Target, a DUF5915 domain-containing protein from Actinomycetes: MPHPFDVVRVVQNARREAGLDVSDRIALTIAVPEGISATIETHNAYIAHETLAKSIAVKDSLGDGYTGTVGDGHEIRVSVTKVD

Starting antibody Fv, numbered sequentially along each chain: VH: DVQLQESGPSLVKPSQTLSLTCSVTGDSISRDFWSWIRKFPGNRLEYMGYVTSRGKIYYNPSLKSRISITRDTSKNQYYLDLNSVTTEDTATYYCANDNFDYWGQGTLVTVSA VL: DIVLTQSPATLSVTPGNSVSLSCRASQSVLSLLHWYQQKSHESPRLLIKFASSLVSGIPSRFSGSGSGTDFTLSINSVETEDFGMYFCQQSFSNNFTFGGGTKLEIK

Predicted structure:
Amino acid sequence: MPHPFDVVRVVQNARREAGLDVSDRIALTIAVPEGISATIETHNAYIAHETLAKSIAVKDSLGDGYTGTVGDGHEIRVSVTKVD
Amino acid sequence: DVQLQESGPSLVKPSQTLSLTCSVTGDSISRDFWSWIRKFPGNRLEYMGYVTSRGKIYYNPSLKSRISITRDTSKNQYYLDLNSVTTEDTATYYCANDNFDYWGQGTLVTVSA
Amino acid sequence: DIVLTQSPATLSVTPGNSVSLSCRASQSVLSLLHWYQQKSHESPRLLIKFASSLVSGIPSRFSGSGSGTDFTLSINSVETEDFGMYFCQQSFSNNFTFGGGTKLEIK
């Protein structure tokens, strides 16, 4: 099972790729395989807190976004949008 | 497995540009973030900057007027240029991936007249 | 810049004893703090990521704890191969910074 720290790392890289400031708040969308969605749901508050996400939406897929790897090579895709 | 190797001169004169290459094997540099770090005499580590998977660049503000990081995805290499060096730039220079779980072996660069 | 202050600067220990190394951040870095070991003439080696996550292949005698500004690396039953420098590093800011290091040496 992927560790929630892996998800935080992927989101941190998406923030850096988007050029966000360290203190920017985001709307976070995560596209994951079904087995990984449980990790997102279980650790929602931790992931939101550690990534400064005001919201987390979980989807089956994203057309565009940052792709990263969690756990034993499972790919996830994330989209971050700066929010006020 | 990912391997990184620094290459470049070991001696640079003051006021010149220090130029280093990091050669990456085992992964495409388009798939990760890649960093330069240096270690001064006395064991102080300084993060110098990174290039993202899409080619965006970040520089440590203390170096911003002198540093350039570039990459060549066709050669699977990324580069450090540090302009106007002084003896205070003498350090061991490392390249590393974003997770910092893969580091080059380091190359000592001495700045001396 | 986010300043990471490591203490003590030097820690002398007899093998078999346990130690704790401190890293304090000048502002909250959440849990985005990482620990490295560096032995003489080697590259740094990542031990702990995200304050408490043990890196694969690192012995279980290493552990990390803390969040916000106060972080601890613990080594239970120090072994002779553990002597060397230990650094903390934060990734909260894009301007990553390292602590000044703690030298772990044989007593």

All structures and binding effects described here were inferred by computation, not observed in experiments.

## Candidate 1

Binding to the target under light-chain S53Q + F92L was predicted to be impaired. In the starting design, light-chain S53 in CDR-L2 lay against target F5, and F92 in CDR-L3 against target V22. The candidate could not be placed reliably on the target, so its contacts offered no explanation.

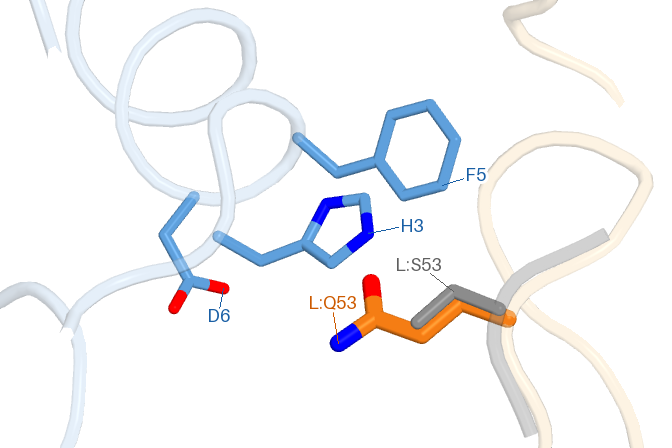
Light-chain S53Q near target H3, F5 and D6, with the old side chain in gray, the new one in orange and target residues in blue. In every panel, a dashed line is a polar contact in that particular model; only those that persist from model to model count as bonds in the text.

## Candidate 2

Heavy-chain D98A + light-chain S31K was evaluated, and this binder was predicted to bind far more weakly than the starting design. Heavy-chain D98 in CDR-H3 had formed salt bridges with target R9 and R16 and a hydrogen bond with N13, none of which an alanine side chain can make. Light-chain S31 in CDR-L1 had bonded to target E50 through its backbone. No dependable pose emerged, and either mutation could have been responsible.

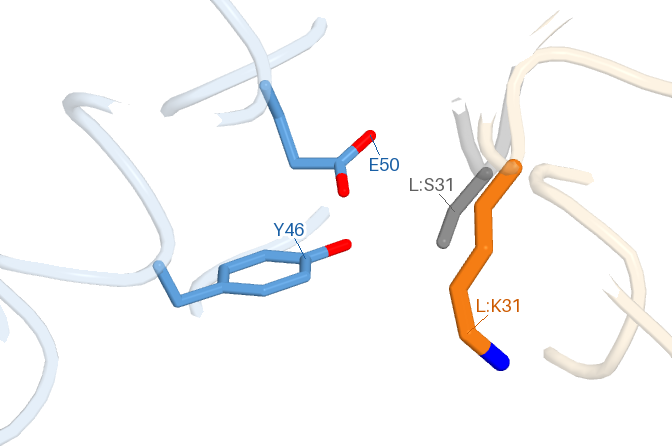
Light-chain S31K near target Y46 and E50.

## Candidate 3

With heavy-chain R54E + D98N included, the binder was expected to underperform the starting design badly. Heavy-chain R54 in CDR-H2 had paired with target E17 and bonded to the backbone of target G65. Glutamate there would probably repel E17, while D98N removed the charge facing target R9 and R16. Both explanations remained inferences, since the binding mode was uncertain.

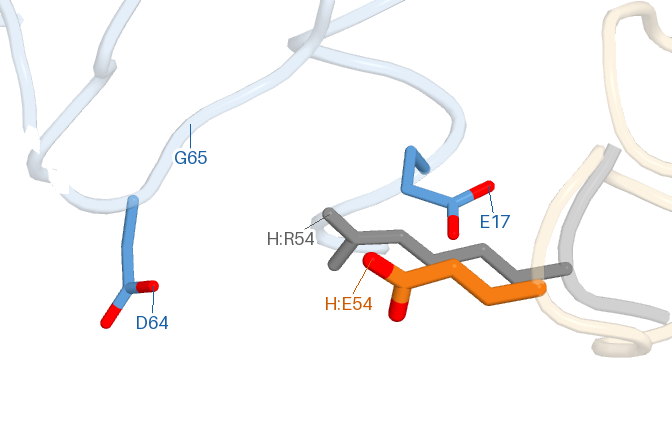
Heavy-chain R54E near target E17, D64 and G65.

## Candidate 4

Bearing light-chain L30Q + S53Q + F92L, the binder was predicted to bind less strongly. This repeated the first candidate's mutations and also made light-chain L30, which had rested on target E50, polar. The pose was again unresolved, so nothing could be concluded about L30Q alone.

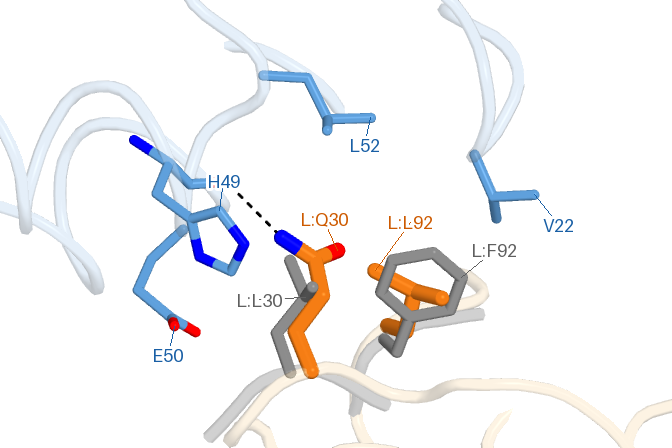
Light-chain L30Q and F92L near target V22, H49 and E50.

## Candidate 5

When heavy-chain T52S + light-chain L32F + N94D went into the binder, predicted affinity rose. Light-chain L32 had touched only target Q12, whereas the broader phenylalanine ring also covered V8 and E50. Light-chain N94 had merely grazed target R16 and L20, and aspartate turned this into a salt bridge with R16. Heavy-chain S52 kept threonine's hydrogen bond to target E17.

Nearby, heavy-chain S53 gained a backbone bond to target E17, and light-chain S31 a bond to target Y46. The added packing and charge pairing plausibly both helped, and all three mutations were carried forward.

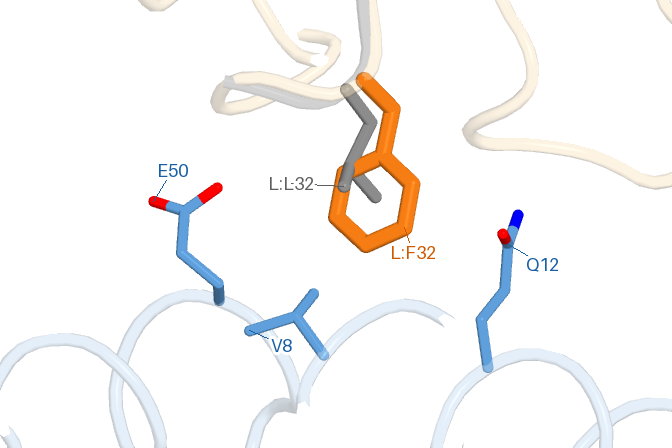
Light-chain L32F near target V8, Q12 and E50.

## Candidate 6

Binding under heavy-chain K56R + light-chain S93M was predicted to improve. Heavy-chain K56 had leaned on target E17. Arginine, with more hydrogen-bond donors, kept that contact and also reached the backbone of target R16. Light-chain S93 had brushed target V22, but methionine made no lasting contact, and heavy-chain N99 lost its bond to target R9. Arginine was the likelier contributor, though it was not isolated. Both mutations were kept.

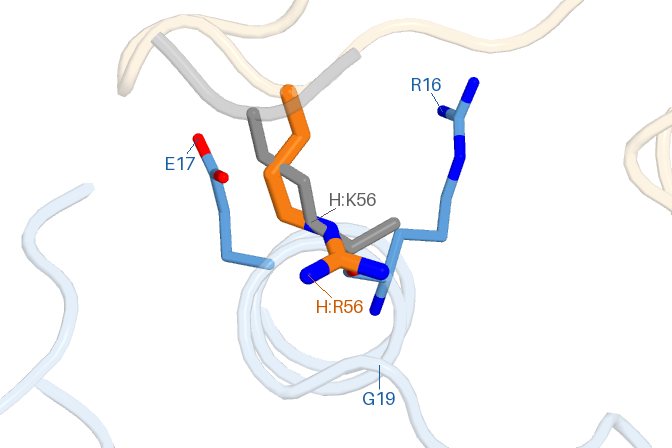
Heavy-chain K56R near target R16, E17 and G19.

## Candidate 7

Light-chain S52T + S53Q was evaluated, and this binder was predicted to bind about as strongly as the best design so far. Light-chain Q53 lay against target H3 as well as F5, and T52 just reached F5, where serine had made no steady contact. Meanwhile, heavy-chain R31 lost a salt bridge with target E75. The extra CDR-L2 contact brought no net benefit, and neither mutation was adopted.

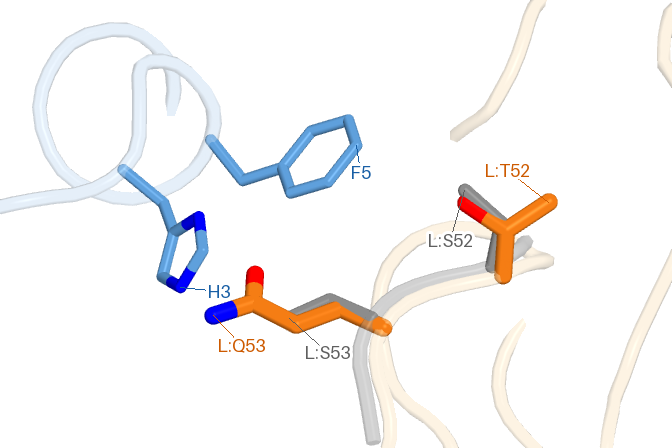
Light-chain S53Q and S52T near target H3 and F5.

## Candidate 8

With heavy-chain Y58F + light-chain L30Q + F92L included, the binder was expected to outbind the best design so far. Light-chain Q30 replaced leucine's packing on target E50 with a hydrogen bond to its backbone, a sensible match for a polar site. Light-chain L92 still sat against target V22, and heavy-chain position 58 had no steady contact either way.

All three were carried forward. L30Q and F92L had both appeared in the fourth candidate, which suggested that their effect depended on the accompanying residues.

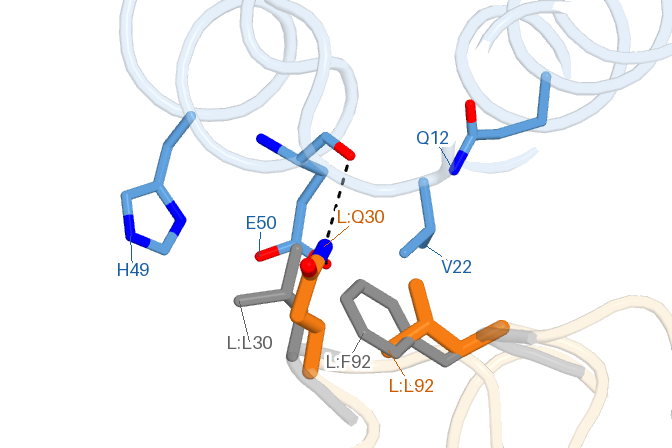
Light-chain F92L and L30Q near target Q12, V22, H49 and E50.

## Candidate 9

Bearing heavy-chain S52D + light-chain S31N, the binder was predicted to bind much less strongly, and it had no trustworthy pose. Heavy-chain S52 had hydrogen-bonded to target E17, so aspartate probably set like charges together. Light-chain S31 had by then bonded to both target Y46 and E50, an arrangement that a larger side chain may have disturbed.

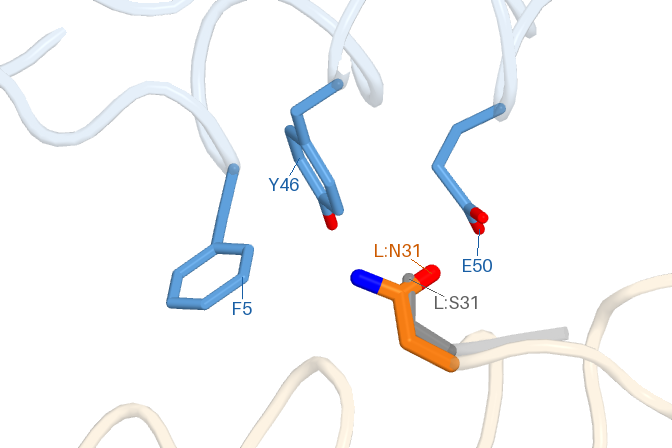
Light-chain S31N near target F5, Y46 and E50, with the candidate laid onto the earlier design's pose.

## Candidate 10

When heavy-chain F100L + light-chain F96N went into the binder, computed affinity rose. Heavy-chain position 100 had no steady target contact before or after, and light-chain position 96 only skimmed target R16 in both designs, so direct contacts did not explain the result. Elsewhere, heavy-chain D98 gained a salt bridge with target R9 and light-chain M93 settled against target V22. Removing two aromatic rings may have let the CDR3 loops adjust. Both mutations were retained.

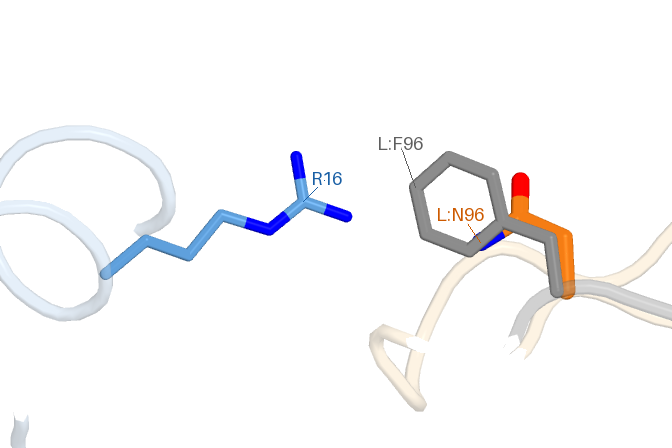
Light-chain F96N near target R16.

## Candidate 11

Binding under heavy-chain R31L + Y50G + light-chain S31R was predicted to be severely impaired. Heavy-chain R31 and Y50 had made only marginal contact with target E75 and R16, respectively, although glycine could have left a cavity beneath CDR-H2. Light-chain S31R put a long side chain where serine had bonded to target Y46 and E50. Without a reliable pose, these possible causes could not be separated.

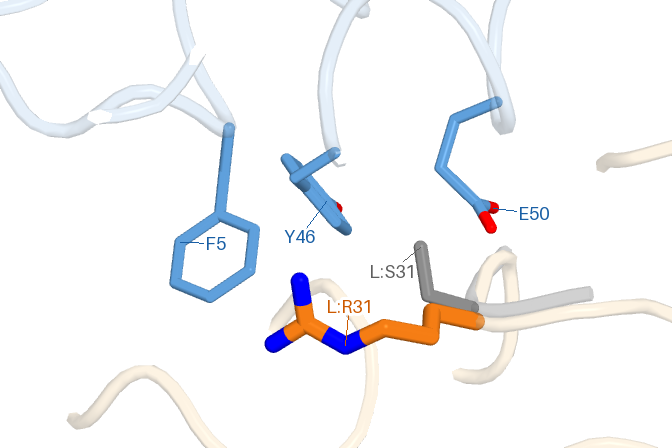
Light-chain S31R near target F5, Y46 and E50, with the candidate laid onto the earlier design's pose.

## Candidate 12

Heavy-chain S53A + R56W was evaluated, and this binder was predicted to bind far more weakly than the best design so far. Alanine removed a hydroxyl that had bonded to target E17. Tryptophan replaced the flexible arginine that had lain along target E17 and bonded to the R16 backbone. The complex could not be modelled with confidence, but weakened hydrogen bonding from CDR-H2 was a reasonable explanation.

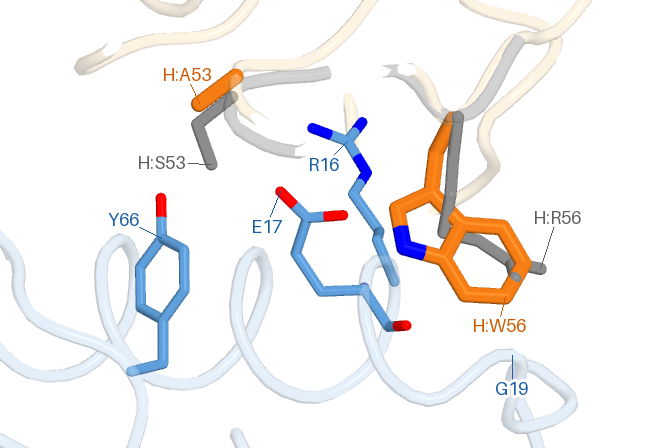
Heavy-chain R56W and S53A near target R16, E17, G19 and Y66, with the candidate laid onto the earlier design's pose.

## Candidate 13

With heavy-chain R54S + D98P + light-chain N96E included, the binder was expected to outbind the best design so far. Heavy-chain S54 gave up arginine's bond to target G65, kept the backbone bond to E17 and added a hydroxyl bond to it. Heavy-chain P98 lost all of aspartate's contacts with target R9, N13 and R16. However, light-chain E96 now formed a salt bridge with R16, while heavy-chain N97 bonded to R9 and L100 packed against it.

Heavy-chain D98 was therefore replaceable in this setting, perhaps because other residues took over its partners, whereas the earlier D98A and D98N candidates had introduced no new acid near target R16. All three mutations were carried forward.

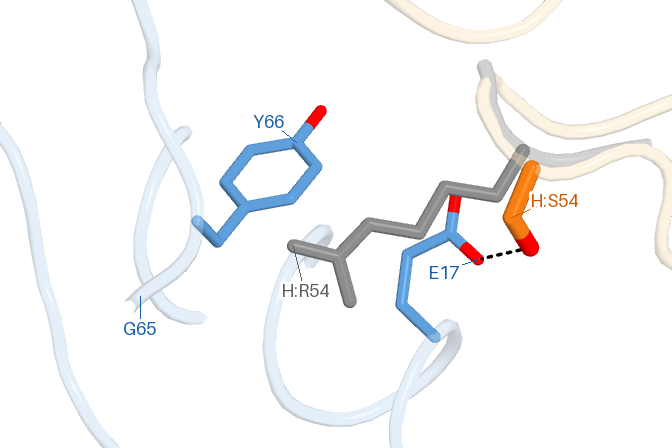
Heavy-chain R54S near target E17, G65 and Y66.

## Candidate 14

Bearing heavy-chain L100F + light-chain S53T, the binder was predicted to bind less strongly. The new residues still touched target R9 and F5, respectively. However, the bond from heavy-chain N97 to target R9 disappeared, as did the salt bridge from light-chain K49 to target D6 and the packing of light-chain F50 on target V8. Added bulk may have displaced these neighbours, consistent with the earlier gain when heavy-chain F100 became leucine.

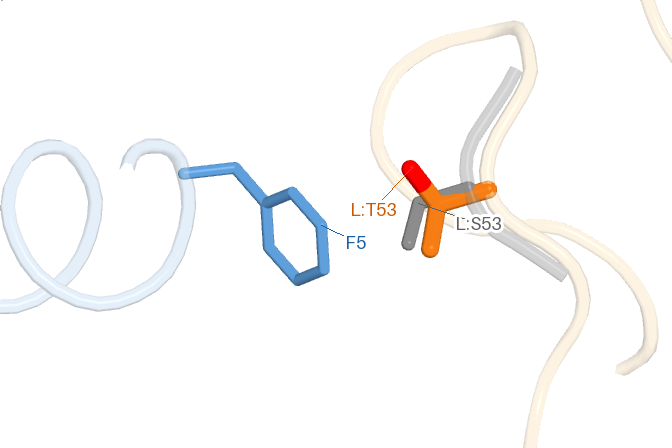
Light-chain S53T near target F5.

## Candidate 15

When heavy-chain R31F + S52T went into the binder, predicted affinity fell sharply. Heavy-chain R31 in CDR-H1 had formed a salt bridge with target E75, which phenylalanine exchanged for packing on target T67. Heavy-chain T52 still bonded to target E17, but heavy-chain S53 lost both its bonds to that residue and F33 lost its packing there. Threonine's extra methyl may have crowded the site, although the lost charge pair could have mattered as much.

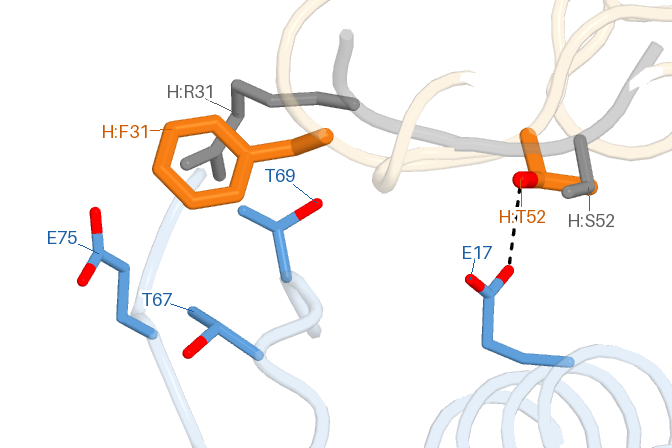
Heavy-chain R31F and S52T near target E17, T67, T69 and E75.

## Candidate 16

Binding under light-chain F32I + E96D was predicted to be greatly impaired. Light-chain I32 touched only target Q12, as the original leucine had, giving up V8 and E50. Light-chain D96 kept the salt bridge with target R16, but light-chain L92 lost its backbone bond to target Q12. The missing ring was the more evident cause, though the shorter acid may also have shifted CDR-L3.

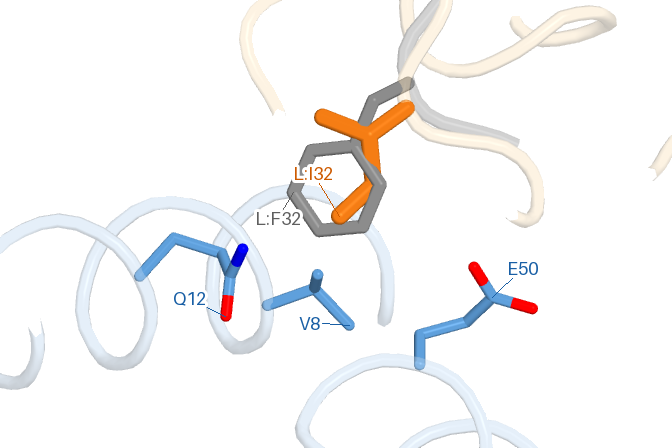
Light-chain F32I near target V8, Q12 and E50.

## The overall best design

Candidate 13 was the best overall, with a confidently modelled interface and far stronger predicted binding than the starting design. It carried heavy-chain T52S + R54S + K56R + Y58F + D98P + F100L and light-chain L30Q + L32F + F92L + S93M + N94D + F96E.

Final sequence: VH: DVQLQESGPSLVKPSQTLSLTCSVTGDSISRDFWSWIRKFPGNRLEYMGYVSSSGRIFYNPSLKSRISITRDTSKNQYYLDLNSVTTEDTATYYCANPNLDYWGQGTLVTVSA VL: DIVLTQSPATLSVTPGNSVSLSCRASQSVQSFLHWYQQKSHESPRLLIKFASSLVSGIPSRFSGSGSGTDFTLSINSVETEDFGMYFCQQSLMDNETFGGGTKLEIK

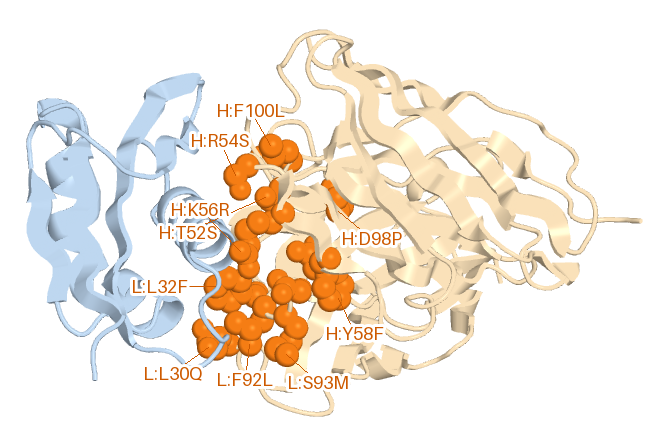
The whole final complex, with the target in pale blue, the binder in pale orange and side chains that differ from the start as orange spheres.

## What the predictions favored

The interface centred on the target helix bearing R9, Q12, R16 and E17. Around target E17, the predictions favored small hydrogen-bond donors, namely serines at heavy-chain 52, 53 and 54, flanked by heavy-chain F33 and R56. Target R16 was best served by acids, light-chain D94 and E96. Target R9 was held by heavy-chain D32, N97 and L100.

Aromatic light-chain F32 and F50 covered target F5, V8 and Q12 between them, while hydrophobic light-chain L92 and M93 met target V22. Polar light-chain Q30 and S31 suited the site formed by target Y46 and E50. At the edges, heavy-chain R31 and light-chain K49 supplied positive partners for target E75 and D6.

The predictions argued against acids facing target E17, larger residues at light-chain 31 or heavy-chain 52, losing the ring at light-chain 32, and removing heavy-chain D98 without other partners for target R9 and R16. Because every candidate combined mutations, each of these preferences remained an inference.